Substitutions in a nanobody against the molybdopterin synthase sulfur carrier subunit

The surface we are looking at is made of a strand, the loop that follows it and a neighbouring helix, and it mixes acidic side chains with hydrophobic ones and an arginine. It belongs to our target, the bacterial molybdopterin synthase sulfur carrier subunit, and the binder that covers it is a nanobody. Every structure here is a model, and every verdict on binding comes from a computed assessment of the interface, not a measurement.

Here is the target: MKITVRLFASYREIVGQTRLDVEVPEGATAGDLLRMFVERYPRLGDLAGGTLLAVNRDYAGAETQLRESDEVAFVPPVSGGAGG

And here is the starting nanobody: QVQLQESGGGLVQAGGSLRLSCTTSGFTAGIHLLSWFRQAPGEEREFVGAIESYRGRTDYADSVKGRFTISRDNAKNTFYLQMNSLKTEDTAVYYCAAALFVIVGSYDEDEYDYWGQGTQVTVSS

Residues are numbered sequentially along each chain, not by an antibody scheme. At the start, the binder's CDR3 runs along target residues L20 to E23 and reaches the helix at M36 to R40, while CDR1 and CDR2 meet the target from E23 to E26. We compare each step with the working design, meaning the best variant so far.

Step 1. We begin in CDR3 with E111->D, which is computed to be favorable. The glutamate makes a backbone hydrogen bond and a salt bridge with target R40. The aspartate, one carbon shorter, keeps the hydrogen bond and the negative charge but gives up the salt bridge, so the contacts do not explain the gain. D111 goes into the working design.

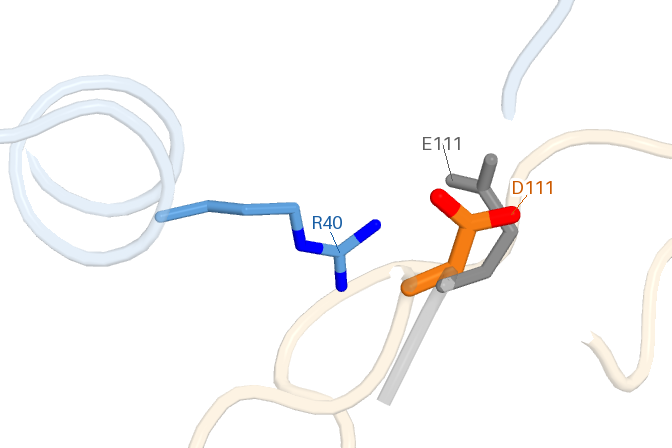
E111->D is shown beside target R40, with the old side chain in gray, the new one in orange and the target in blue. These views use one predicted model apiece and draw its polar contacts as dashes; the text counts only contacts that most of the models share.

Step 2. H32->Y, in CDR1, is also computed to be favorable. The histidine rests against target E23, V24 and P25, where the strand runs into the loop. Tyrosine covers the same residues and adds a hydrogen bond to E23. A larger ring tipped with a hydroxyl plausibly suits a patch that offers nonpolar surface next to a carboxylate. We carry Y32 forward.

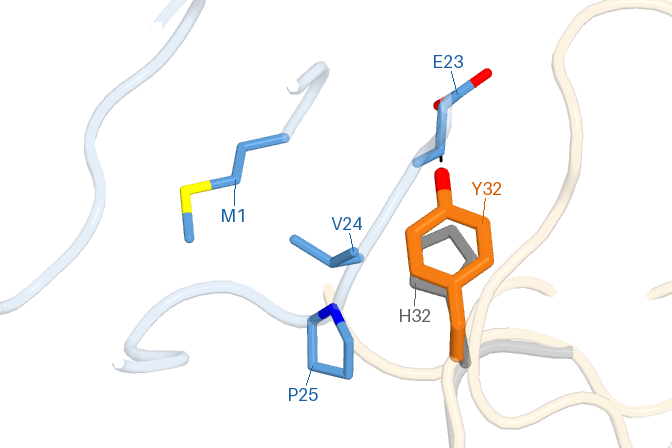
H32->Y is shown with target M1, E23, V24 and P25.

Step 3. The pair Y32->V/F101->Y is computed to be strongly unfavorable. In the working design, F101 of CDR3 nestles among target V22, V24, M36, F37 and R40, with a backbone hydrogen bond to R40, while binder Y32 bonds to target E23. The variant cannot be placed reliably on the target, so we have no new contacts to read. A hydroxyl could be costly in the largely nonpolar surroundings of position 101, but this step cannot divide the blame. Neither substitution is kept.

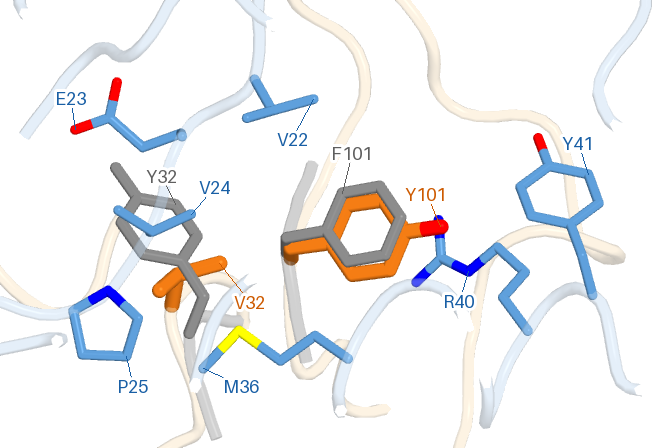
Y32->V/F101->Y appears with target V22 to P25, M36, R40 and Y41.

Step 4. On its own, Y32->V is computed to be unfavorable. Valine still touches target E23, V24 and P25, but its small hydrocarbon side chain cannot make the hydrogen bond to E23. Losing that bond, or the broad ring, probably accounts for the drop. The penalty is milder than in step 3, which suggests that F101->Y adds harm there. Y32 stays.

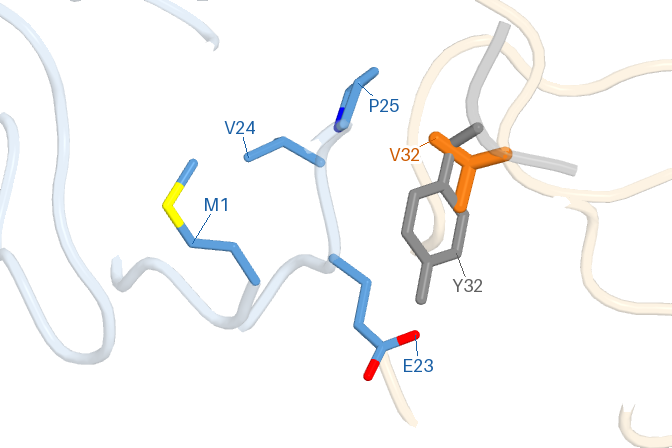
Y32->V is drawn next to target M1, E23, V24 and P25.

Step 5. Next comes F101->G, and it is computed to be highly unfavorable. Glycine removes the ring that spans V22 and V24 on the target's strand and M36, F37 and R40 on its helix, and no dependable bound arrangement emerges. Glycine could in principle still make a backbone hydrogen bond, so the likelier causes are the lost hydrophobic contact and a floppier CDR3. We keep F101.

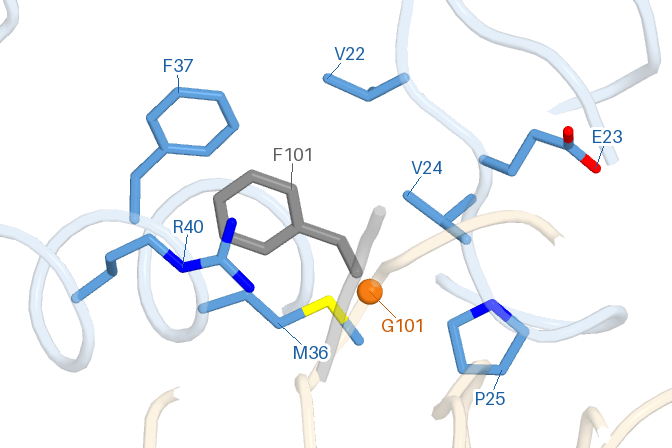
F101->G is laid onto the earlier design's pose, among target V22 to P25, M36, F37 and R40.

Step 6. F101->L is computed to be unfavorable by a wide margin. Leucine still meets target V22, M36, F37 and R40, but loses V24 and the backbone hydrogen bond to R40. The effect spreads to CDR1, where binder Y32 lets go of target E23 and V24 and binder I31 comes against E23 and P25. Binder V102 also gains contact with E23. Hydrophobic character alone seems insufficient here, and the size and flat shape of the ring may matter too. The working design is unchanged.

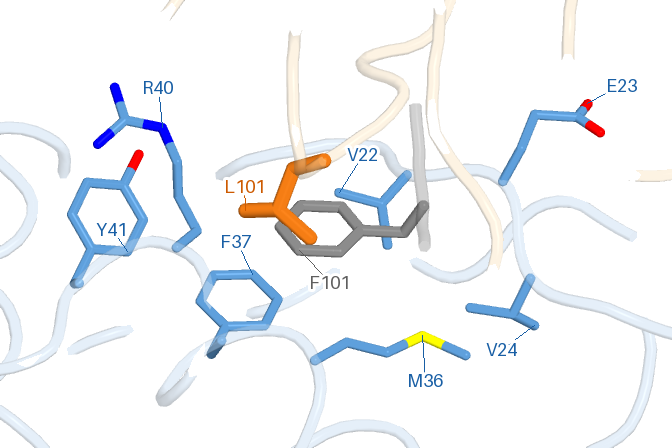
F101->L is shown among target V22 to V24, M36, F37, R40 and Y41.

Step 7. The reversal D111->E is computed to be roughly neutral. Either residue makes the backbone hydrogen bond to target R40, and this time the glutamate forms no salt bridge. Elsewhere, binder V102 picks up contact with target E23. With Y32 present, then, the preference we see in step 1 does not recur, and we should be cautious about ranking these two acids. D111 remains.

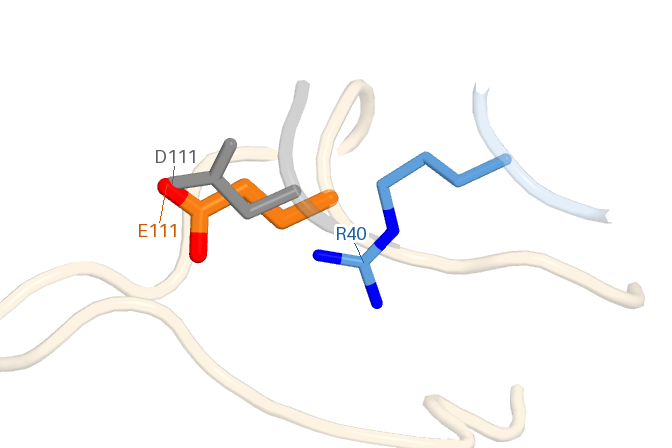
D111->E appears beside target R40.

Step 8. Changing CDR2 and CDR3 together, R55->Y/L100->V is computed to be strongly unfavorable. R55 only grazes target E26, whereas the tyrosine lies against M1, E23 and E26 and hydrogen bonds to the backbone of M1. But L100 leans on target M36 and E39, and the shorter valine finds no lasting partner. The binder also shifts, with its I31 moving onto target E23, V24 and P25 as its Y32 loses E23 and V24. New contacts in one place can evidently come with losses in others, although we cannot say which substitution is responsible. Both are set aside.

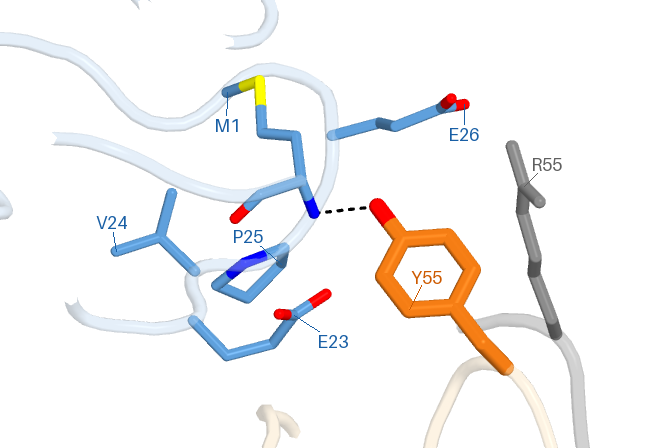
R55->Y is drawn with target M1 and E23 to E26.

Step 9. A99->G/V102->A trims two CDR3 side chains and is computed to be very unfavorable. In the working design, A99 makes only glancing contact with target R40, and V102 pairs its backbone with that of target E23. The variant has no trustworthy placement. Alanine could still make that backbone bond, so the contacts offer little explanation. Perhaps the smaller residues hold the loop less firmly in shape, but neither is tested alone. We retain A99 and V102.

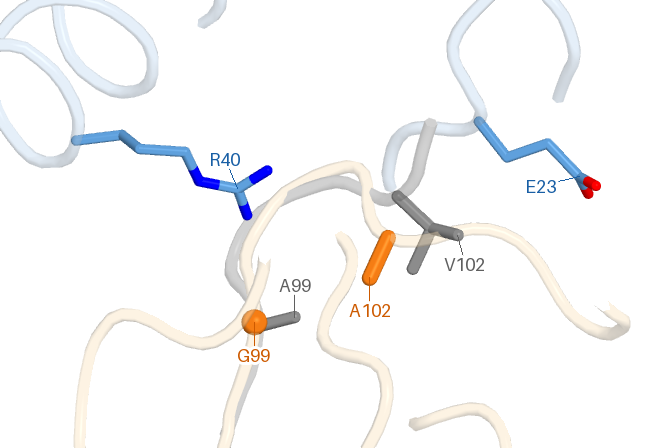
A99->G/V102->A is laid onto the earlier design's pose, near target E23 and R40.

Step 10. For Y32->R/L100->Q, the result is computed to be sharply unfavorable. It removes the ring that sits on target E23, V24 and P25, and puts a polar amide where leucine meets target M36 and E39. You might expect arginine to suit the acidic E23, yet the model settles on no convincing complex. Charge attraction may be a poor replacement for close nonpolar fit, though the two effects are entangled. Y32 and L100 stay.

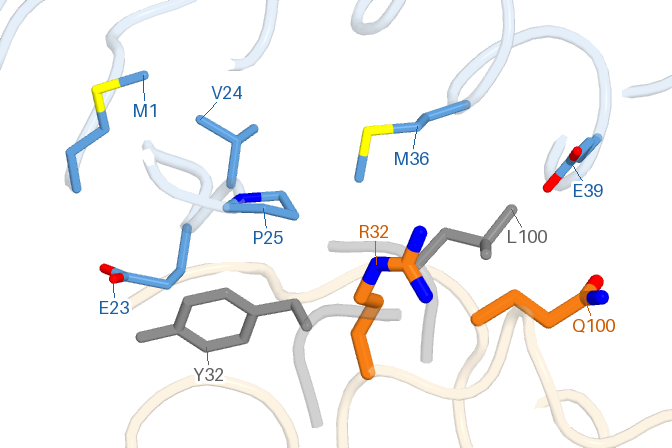
Y32->R/L100->Q is shown with target M1, E23 to P25, M36 and E39.

Step 11. Further along CDR3, V104->Y is computed to be strongly unfavorable. The valine forms a main-chain hydrogen bond with the backbone of target D21 and fits against D21 and V22. With tyrosine, the binder's position becomes uncertain. Valine is compact and favors an extended backbone, so a reasonable inference is that the bulky ring disturbs the pairing with the target's strand. We keep V104.

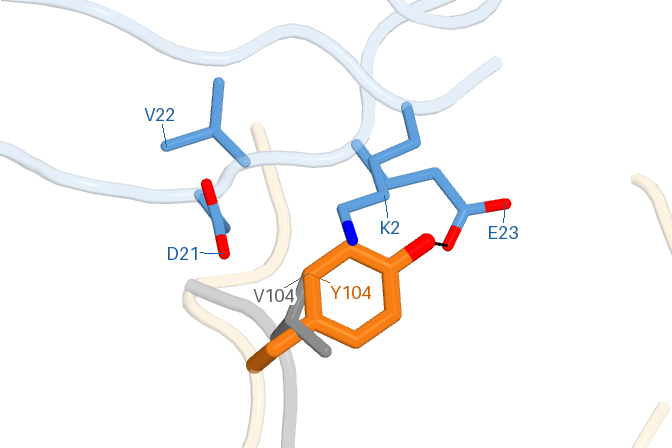
V104->Y appears alongside target K2, D21, V22 and E23.

Step 12. G30->R/S106->R is computed to be favorable. In CDR1, the glycine hardly reaches target P25, while the arginine lies against it. In CDR3, the serine has no consistent target contact, and its replacement just brushes Q17. Added positive charge may complement this acidic surface, although neither arginine forms a salt bridge. The credit belongs to the pair, and both enter the working design.

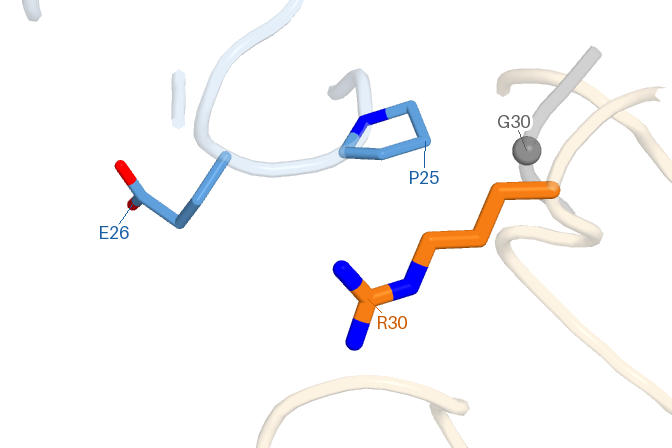
G30->R is drawn beside target P25 and E26.

Step 13. R106->A is computed to be highly unfavorable. All that visibly disappears is the faint touch on target Q17, as alanine makes no stable contact, and that is too little to explain so large a loss. Longer-range attraction or an effect on the shape of CDR3 is possible. R106 appears to matter in this background, and it stays, while the separate value of R30 remains unknown.

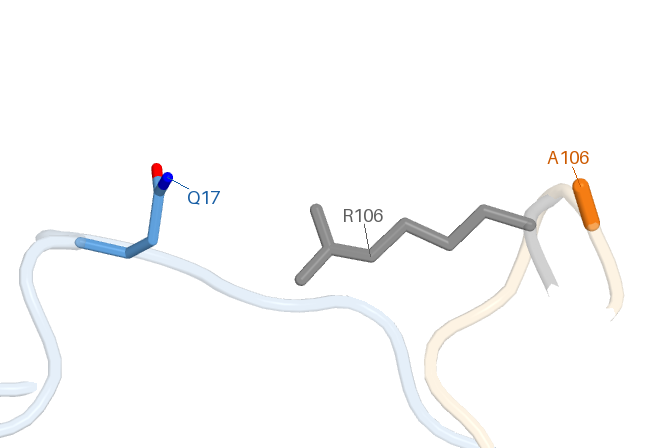
R106->A is shown near target Q17.

Step 14. With D111->I, the change is computed to be very unfavorable. The aspartate has its backbone hydrogen bond to target R40, whereas the isoleucine variant yields no reliable binding geometry. Since aspartate and glutamate are both accepted here, the position may need a negative or at least polar side chain near that arginine. A branched hydrophobic residue might also distort the local backbone. D111 is retained.

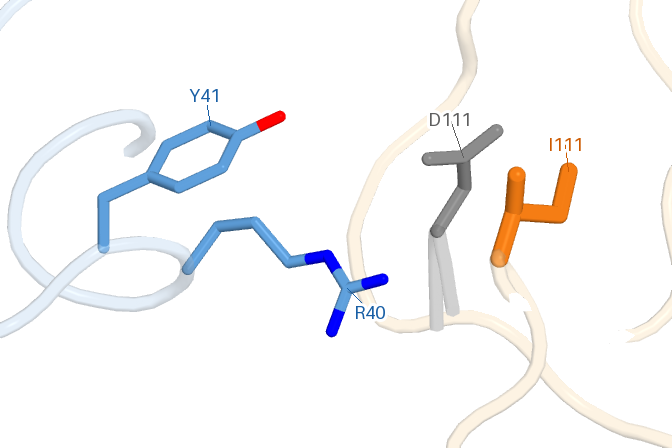
D111->I appears with target R40 and Y41.

Step 15. We return to F101->L, now with R30 and R106 in the binder, and it is computed to be unfavorable. Again leucine loses target V24 and the backbone hydrogen bond to R40. Again binder Y32 parts from target E23 and V24, while binder I31 settles on E23, V24 and P25. The penalty is smaller than in step 6, but the repeated pattern suggests that F101 helps determine how CDR1 sits. Phenylalanine keeps its place.

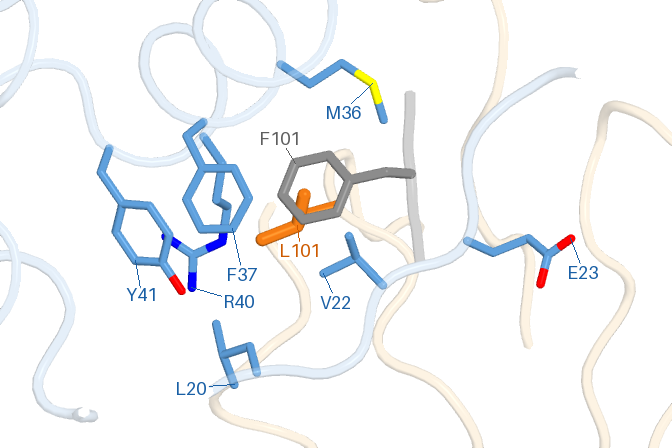
F101->L is drawn among target L20, V22, E23, M36, F37, R40 and Y41.

Step 16. V102->M, in CDR3, is computed to be favorable. Methionine preserves the backbone pairing with target E23, while dropping the additional contact that valine makes with that residue in the working design. Meanwhile, binder E52 in CDR2 is no longer close to E23. Relief of the repulsion between these two acids could explain the gain, though it would be an indirect effect. M102 is carried forward.

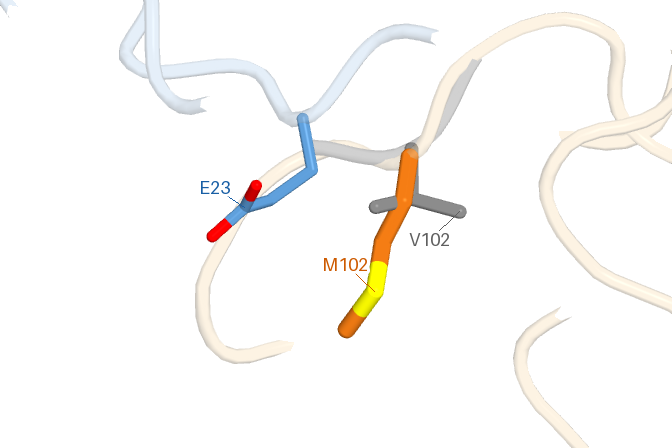
V102->M is shown next to target E23.

The best design of the series carries G30->R/H32->Y/V102->M/S106->R/E111->D. It is computed to be far more favorable than the start, and its interface is predicted with confidence.

Here is its sequence: QVQLQESGGGLVQAGGSLRLSCTTSGFTARIYLLSWFRQAPGEEREFVGAIESYRGRTDYADSVKGRFTISRDNAKNTFYLQMNSLKTEDTAVYYCAAALFMIVGRYDEDDYDYWGQGTQVTVSS

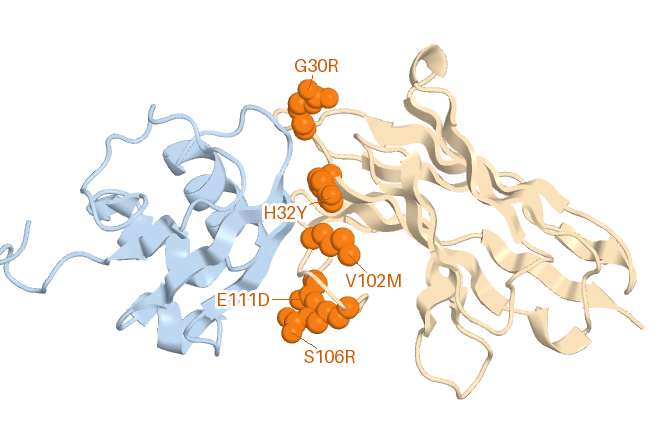
The whole final complex is shown with the target in pale blue, the binder in pale orange and the side chains that differ from the start as orange spheres.

So what does this target want from a binder? The predictions favor a CDR3 with phenylalanine at 101, bridging the target's strand and helix, and a backbone that pairs with target E23 and D21 through positions 102 and 104. Methionine is preferred to valine at 102, and compact valine to tyrosine at 104. Around this core, binder L100 rests on target M36 and E39, and an acidic residue at 111 sits by target R40. Binder Y54, I103, D113 and Y114 meet target E26, L20, R40 and E39 respectively, although no step tests them.

In CDR1, the predictions favor tyrosine at 32, lying across target E23 to P25. Its hydrogen bond to E23 is absent from the final model, so the ring's fit may be the more durable feature. Arginines at 30 and 106 are favored as a pair, and keeping binder acids away from target E23 may help.

The predictions argue against leucine or glycine at 101, and probably tyrosine too, as well as valine at 32, a bulky ring at 104, alanine at 106 and isoleucine at 111. Replacing L100, or trimming 99 and 102, also warrants caution, though that evidence comes only from paired substitutions.